The target is a DUF2849 domain-containing protein from Alphaproteobacteria.

Target sequence: MNDVTEDCSEYVVTANEVLSGDTVFRAADDEWVRGIDAAAVLKCEDTGFVALGEAQKDEHANIVMGAYLVEVSREGGAIRPVHIRERIRALGPTVRADLARAAQGFSTSEVVDQ

Starting antibody Fv, numbered sequentially along each chain: VH: QVQLQESGPGLVAPSQSLSITCTVSGFSLTSYAVNWVRQPPGKGLEWLGMILASGRTFYNSALKSRLSISKDNSKSQVFLKMNSLHTDDTARYYCARTWKFTMGYWGQGTTLTVSS VL: DIVLTQSPASLSASVGETVTITCRASGNIGYNLAWYQQKQGKSPQLLVYSADNLRDGVPSRFSGSGSGTQYSLKINSLQPEDFGSYYCQHHYGYSTTFGGGTKLEIK

Every structure and change in binding described here comes from prediction, and none has been measured at the bench.

The first round mutates VL tyrosine 94 to tryptophan and VL threonine 96 to tyrosine, both in CDR-L3. Tyr94 rests on the target's Gly53, while Thr96 makes no steady contact. The pair is expected to strengthen the complex greatly and becomes the baseline.

Trp94 lies along a target helix, covering Phe49, Val50, Gly53, Glu54 and Lys57 and hydrogen bonding to the backbone of Phe49 and Val50. Tyr96 also packs against Phe49. The pose shifts: VH Phe58 reaches that ring as VH Leu52 and Thr98 leave it, and VH Ser54 loses a hydrogen bond to target Asp46. VH Lys100 gains a salt bridge to target Glu71, and VL Gly93 a backbone hydrogen bond to target Gln56. Better burial of the helix face probably explains the gain, though the mutations share the credit.

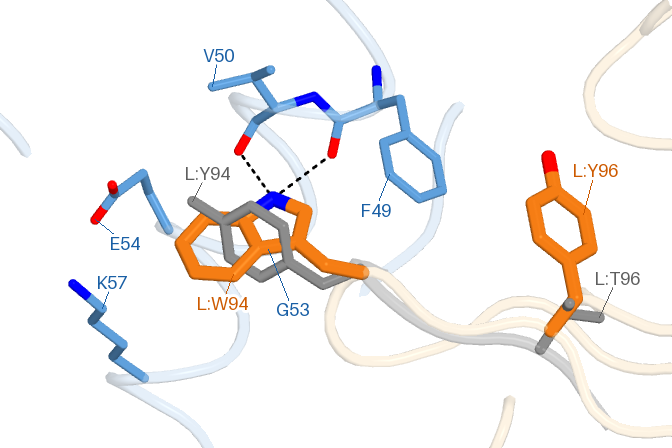
VL tyrosine 94 to tryptophan and threonine 96 to tyrosine, with old side chains in gray, new ones in orange, and target Phe49, Val50, Gly53, Glu54 and Lys57 in blue. In every panel, a dashed line is a polar contact in that particular model; the discussion ignores those that don't recur across predictions.

Next come VL serine 50 to glutamate and VL serine 95 to aspartate. Ser50, in CDR-L2, makes a backbone hydrogen bond to target Arg85, and Ser95 grazes target Phe49. Predicted affinity falls, so the baseline stands. Glu50 keeps the backbone bond without forming a salt bridge, Asp95 finds no steady partner, and VL Trp94 loses its bond to target Val50. Unpaired carboxylates near a largely acidic target may be the cost.

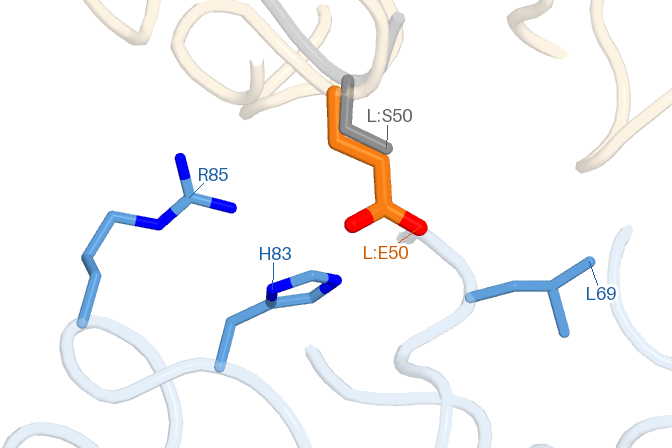
VL serine 50 to glutamate, with target Leu69, His83 and Arg85.

The third round changes VL tyrosine 31, which packs against target Arg85 from CDR-L1, to arginine. The modelled binder holds the target more firmly, and this becomes the baseline. Arg31 packs against target Tyr68 and Arg85 and forms a salt bridge with Glu86. The ion pair and added packing apparently outweigh the repulsion from Arg85.

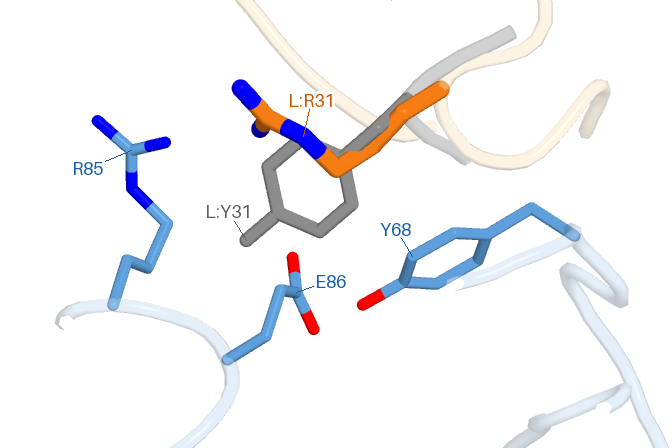
VL tyrosine 31 to arginine, with target Tyr68, Arg85 and Glu86.

VH serine 31 to tyrosine is then combined with VH leucine 52 to tyrosine. Ser31 has no steady contact, and Leu52, in CDR-H2, sits against target Asp46. These mutations are expected to weaken the complex considerably and are dropped. Tyr31 only brushes target Asp7, while Tyr52 spreads over Asp46, Phe49 and Val50. But VH Phe58 comes off target Phe49, VL Asn28 off Gly66, and VL Arg31 off Tyr68. The added bulk may win local contacts at the expense of the overall fit.

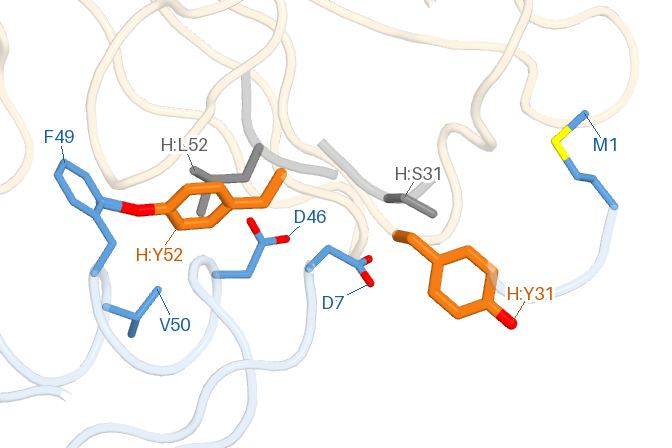
VH leucine 52 to tyrosine and serine 31 to tyrosine, with target Met1, Asp7, Asp46, Phe49 and Val50.

Round five takes VL asparagine 53 to glycine and VL tyrosine 92 to glutamine. Asn53 just reaches target His83, whereas Tyr92 packs against target Gln56 and Glu59 and hydrogen bonds to the latter. The result is a large loss of predicted affinity, and neither is kept. Gly53 has no steady contact and Gln92 retains only Gln56. VH Phe58, VL His91 and VL Trp94 all lose their packing on target Phe49, which new contacts elsewhere in VH do not offset. I suspect the missing tyrosine, although this pair cannot establish that.

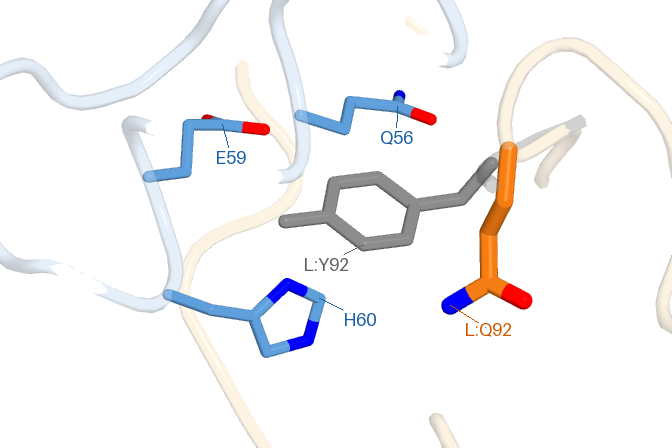
VL tyrosine 92 to glutamine, with target Gln56, Glu59 and His60.

Now VH phenylalanine 101 goes to asparagine and VL arginine 31 to serine. Phe101, in CDR-H3, nestles among target Tyr11, Glu45, Phe49 and Leu69, and Arg31 provides the salt bridge to target Glu86. The binder is predicted to hold far less firmly, so the baseline is unchanged. Asn101 scarcely reaches the phenylalanine's neighbors, Ser31 loses its contacts, and VL Asn28 and Asn32 no longer pack on target Gly66 and Tyr68. Losing either the hydrophobic packing or the ion pair could account for this.

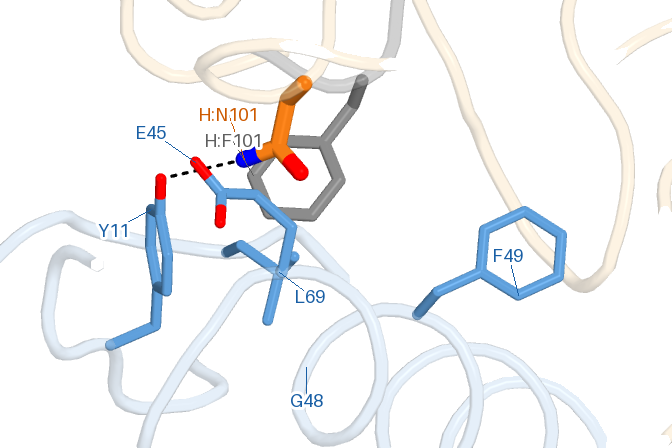
VH phenylalanine 101 to asparagine, with target Tyr11, Glu45, Gly48, Phe49 and Leu69.

The following round pairs VH leucine 52 to arginine with VL glycine 30 to leucine. Leu52 contacts target Asp46, and Gly30 skims target Gly66, Ala67 and Tyr68. A much weaker complex is expected, and both are discarded. The model cannot place this variant reliably, so there are no contacts to interpret. Arginine might seem a natural partner for Asp46, but both mutations add bulk and either could crowd the interface.

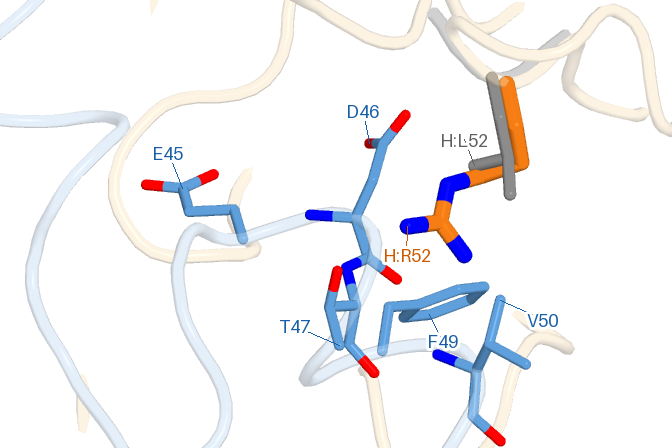
VH leucine 52 to arginine, with the variant laid onto the earlier design's pose beside target Glu45, Asp46, Thr47, Phe49 and Val50.

VH leucine 52 to histidine is tried alone, again replacing the side chain against target Asp46. Predicted affinity drops sharply and the leucine stays. Once more no dependable pose emerges, and here position 52 alone is responsible. Taken with the tyrosine and arginine variants, this suggests a preference for a compact aliphatic side chain.

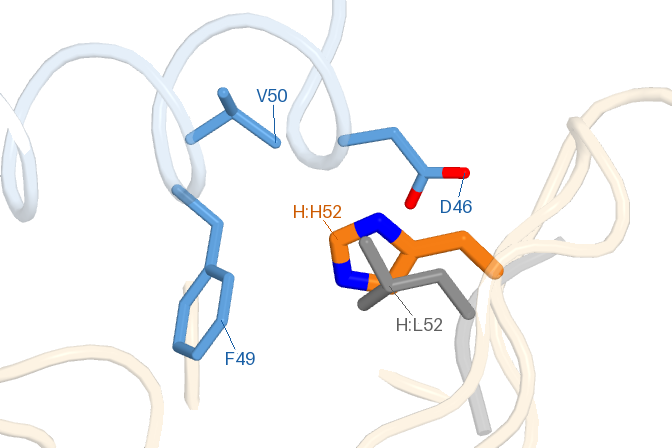
VH leucine 52 to histidine, with target Asp46, Phe49 and Val50.

Round nine mutates VL tyrosine 92 to leucine and VL tryptophan 94 to phenylalanine. Tyr92 engages target Gln56 and Glu59, and Trp94 covers the helix from Phe49 to Lys57. The modelled hold is much looser, and the pair is set aside. Leu92 packs on target Leu52 and Gln56 but misses Glu59, while Phe94 covers only Val50 and Gly53. Neither side chain can donate a hydrogen bond and both are smaller, which probably matters on this partly polar surface.

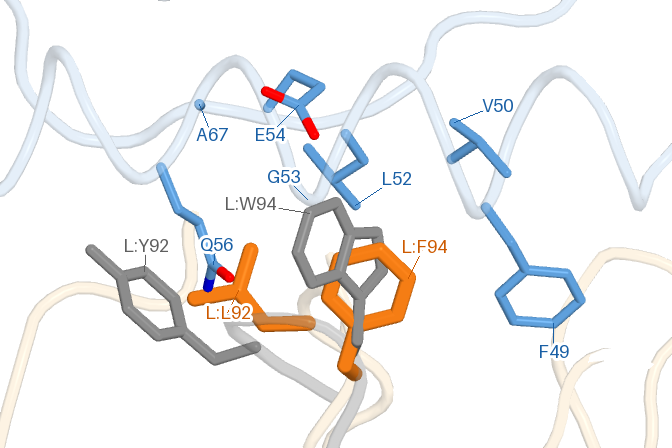
VL tryptophan 94 to phenylalanine and tyrosine 92 to leucine, with target Phe49, Val50, Leu52, Gly53, Glu54, Gln56 and Ala67.

VL tyrosine 92 to leucine is then made by itself, replacing the partner of target Gln56 and Glu59 with Trp94 intact. It is expected to weaken the complex greatly and is not kept. The pose shifts, leaving Leu92 with just a backbone hydrogen bond to Gln56. VL Gly93 loses its own bond to that residue, and VH Phe58 and VL His91 leave target Phe49. Tyr92 thus seems to help position the whole binder.

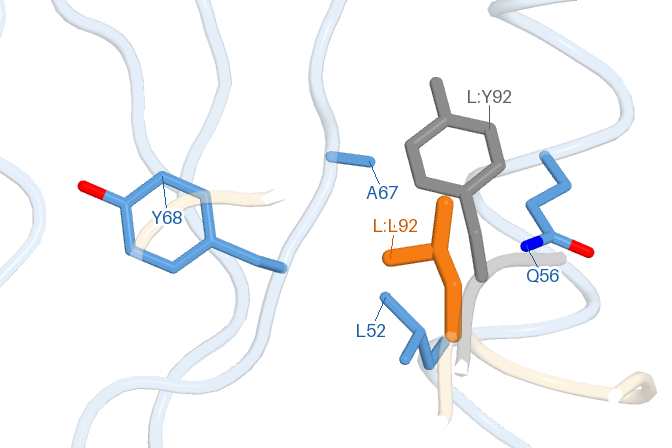
VL tyrosine 92 to leucine, with the old binder laid onto the new pose beside target Leu52, Gln56, Ala67 and Tyr68.

The next mutations are VH glycine 26 to aspartate and VH phenylalanine 58 to leucine. Gly26 makes glancing contact with target Met1, and Phe58 packs against target Phe49 from CDR-H2. Predicted affinity suffers a large loss, and the baseline holds. With no trustworthy pose, I can only speculate that replacing the glycine strains CDR-H1 or that the aromatic contact is missed.

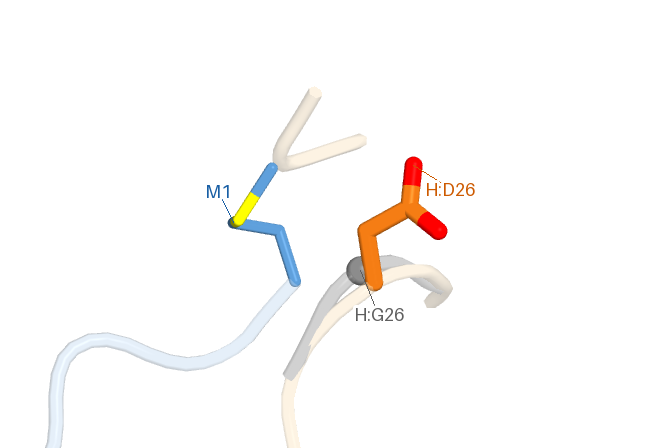
VH glycine 26 to aspartate, with the variant laid onto the earlier design's pose beside target Met1.

Round twelve changes VL tyrosine 96, another neighbor of target Phe49, to arginine. The binder is predicted to grip far less firmly, so the tyrosine remains. Arg96 hardly meets Phe49, VL His91 loses that ring too, and VL Trp94 and Asn28 slip from target Lys57 and Gly66, respectively. A flexible, charged side chain is probably a poor substitute in this aromatic cluster.

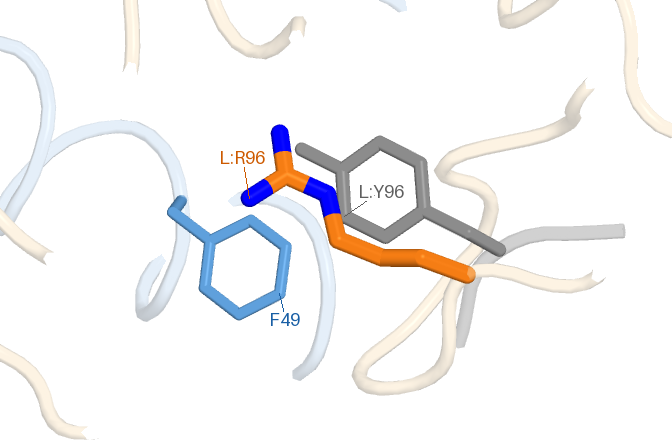
VL tyrosine 96 to arginine, with target Phe49.

VL asparagine 53, at the fringe of target His83, is next mutated to valine. This is expected to leave the complex essentially unchanged, and the baseline keeps its asparagine. Val53 touches His83 just as lightly. The position looks peripheral, which fits blaming the Tyr92 mutation in round five, though glycine could have backbone effects of its own.

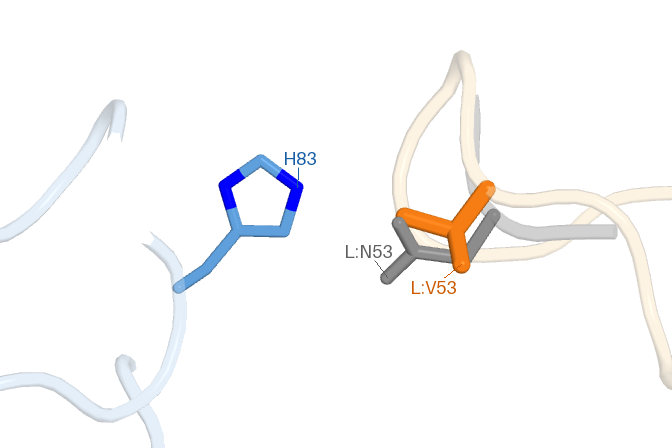
VL asparagine 53 to valine, with target His83.

In CDR-H3, VH tryptophan 99 goes to aspartate and VH threonine 102 to serine. Trp99 hydrogen bonds to target Glu6, and Thr102 has no steady contact. Predicted affinity rises, and both mutations enter the baseline. The contacts do not explain why: Asp99 gives up the hydrogen bond and sits near the like charge of target Glu45, while Ser102 still has no partner. The loop may settle more easily, but neither mutation can be credited individually.

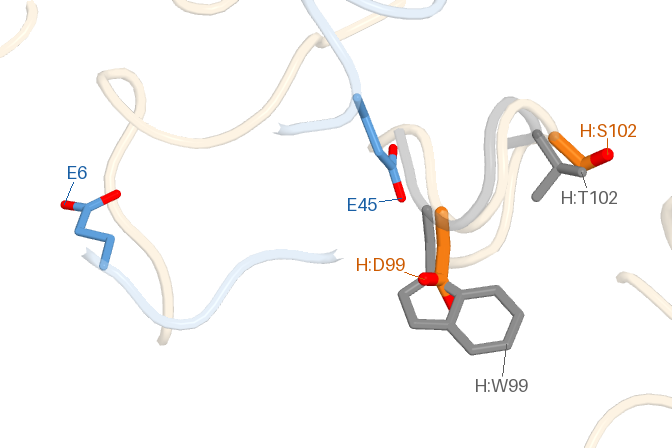
VH tryptophan 99 to aspartate and threonine 102 to serine, with target Glu6 and Glu45.

Round fifteen combines VL asparagine 32 to glutamine with VL tryptophan 94 to glutamate. Asn32 hydrogen bonds to the backbone of target Ala67 and packs on Tyr68, while Trp94 lies along the target helix. The modelled binder holds much less firmly, and both are dropped. No convincing pose is found. Glutamate would remove a broad aromatic surface and bring negative charge near target Glu54, and the longer glutamine might also spoil the Ala67 bond.

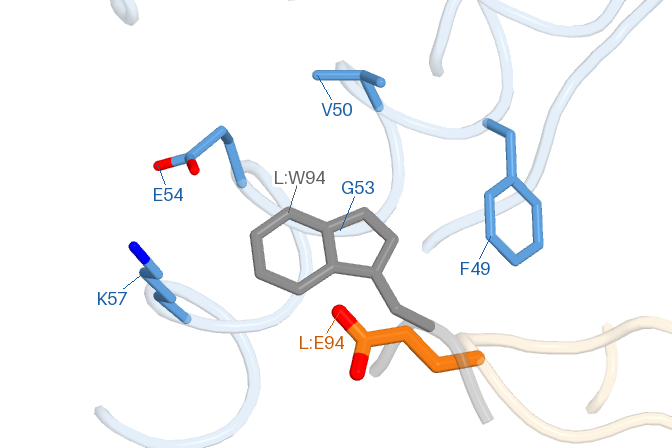
VL tryptophan 94 to glutamate, with target Phe49, Val50, Gly53, Glu54 and Lys57.

VH phenylalanine 58 to leucine now returns alone, altering a residue that packs against target Phe49. A far weaker complex is expected, so the phenylalanine stays. Leu58 still packs on Phe49, and the only contact lost is between VL Asn28 and target Gly66. That hardly accounts for the size of the effect, but ring against ring may simply be the better fit.

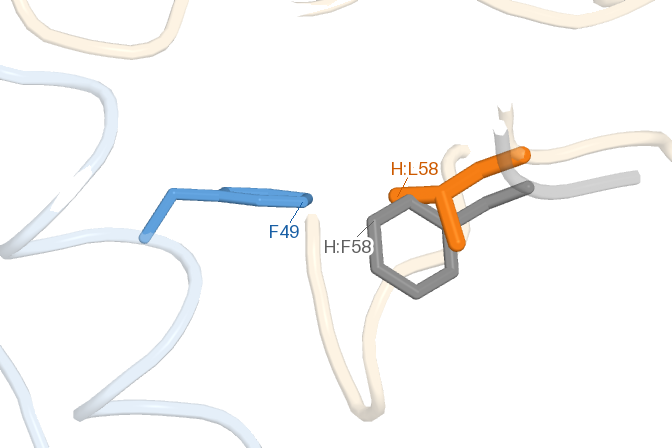
VH phenylalanine 58 to leucine, with target Phe49.

Then come VH lysine 100 to tyrosine and VL tyrosine 92 to histidine. Lys100 makes a backbone hydrogen bond to target Glu45 and a salt bridge to Glu71, and Tyr92 engages target Gln56 and Glu59. Predicted affinity falls steeply, and the pair is rejected. Tyr100 keeps the backbone bond but loses the salt bridge, while His92 only grazes Gln56. Histidine is probably too short to reach Glu59, and the lysine's share of the loss remains unresolved.

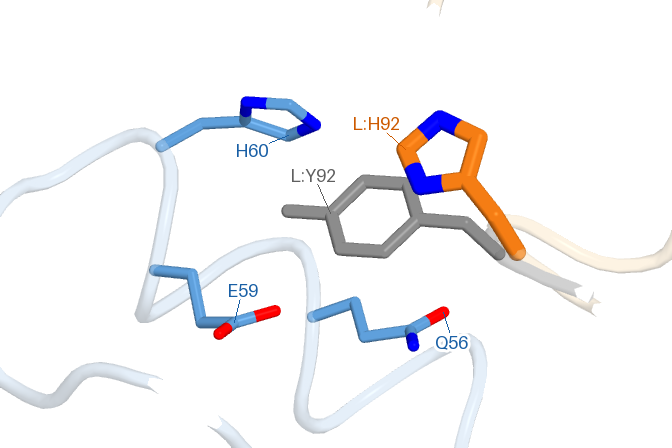
VL tyrosine 92 to histidine, with target Gln56, Glu59 and His60.

Round eighteen mutates VH phenylalanine 101, seated among target Tyr11, Glu45, Phe49 and Leu69, to glutamate. The predicted hold is less firm, and the baseline is retained. Glu101 makes a backbone hydrogen bond to Glu45 and still packs on Leu69, but loses Tyr11 and Phe49. As with asparagine, a polar side chain seems to fill this largely hydrophobic site poorly.

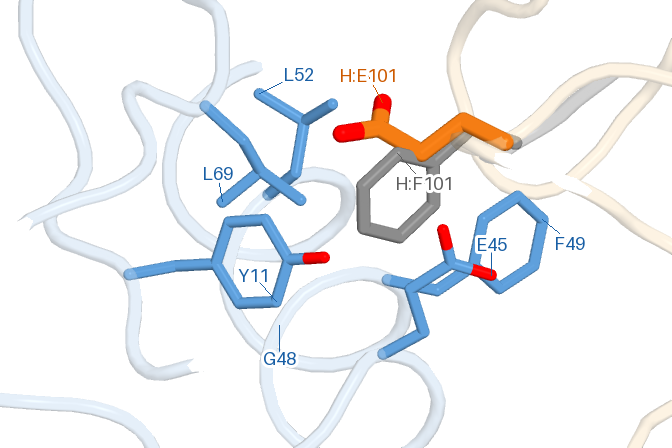
VH phenylalanine 101 to glutamate, with target Tyr11, Glu45, Gly48, Phe49, Leu52 and Leu69.

The best design is therefore the one from round fourteen, with a confidently modelled interface and predicted binding far better than at the start. It carries VL tyrosine 31 to arginine, tyrosine 94 to tryptophan and threonine 96 to tyrosine, plus VH tryptophan 99 to aspartate and threonine 102 to serine.

Final sequence: VH: QVQLQESGPGLVAPSQSLSITCTVSGFSLTSYAVNWVRQPPGKGLEWLGMILASGRTFYNSALKSRLSISKDNSKSQVFLKMNSLHTDDTARYYCARTDKFSMGYWGQGTTLTVSS VL: DIVLTQSPASLSASVGETVTITCRASGNIGRNLAWYQQKQGKSPQLLVYSADNLRDGVPSRFSGSGSGTQYSLKINSLQPEDFGSYYCQHHYGWSYTFGGGTKLEIK

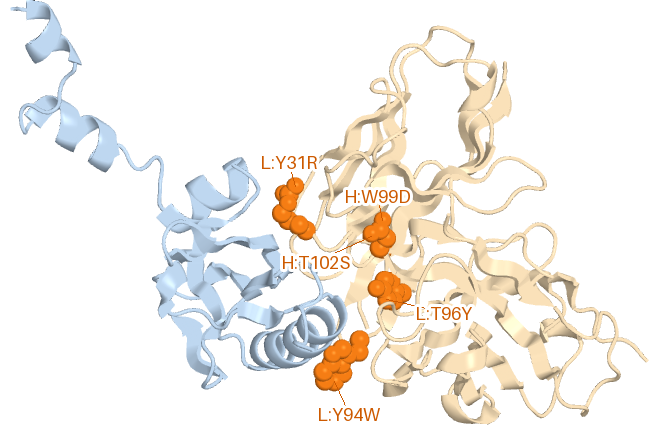
The whole final complex, with the target in pale blue, the binder in pale orange and side chains that differ from the start as orange spheres.

Above all, the predictions favor a hydrophobic, mostly aromatic enclosure around target Phe49, built from VH Met50, Phe58 and Phe101 and VL Trp94 and Tyr96. Compact VH Leu52 borders it beside target Asp46. Along the same target helix, they favor large rings that also donate hydrogen bonds: tryptophan at VL 94 for the exposed backbone, and tyrosine at VL 92 for Glu59. At the edges they favor positive charge paired with target glutamates, clearly for VL Arg31 with Glu86 and more tentatively for VH Lys100 with Glu71.

The things to avoid are charged or smaller replacements for the aromatics around target Phe49, bulky or polar residues at VH 52, and shorter side chains at VL 92. VL 53 appears more tolerant. Added acidic residues generally accompany losses in predicted affinity, with VH Asp99 an unexplained exception that should not be taken as a rule.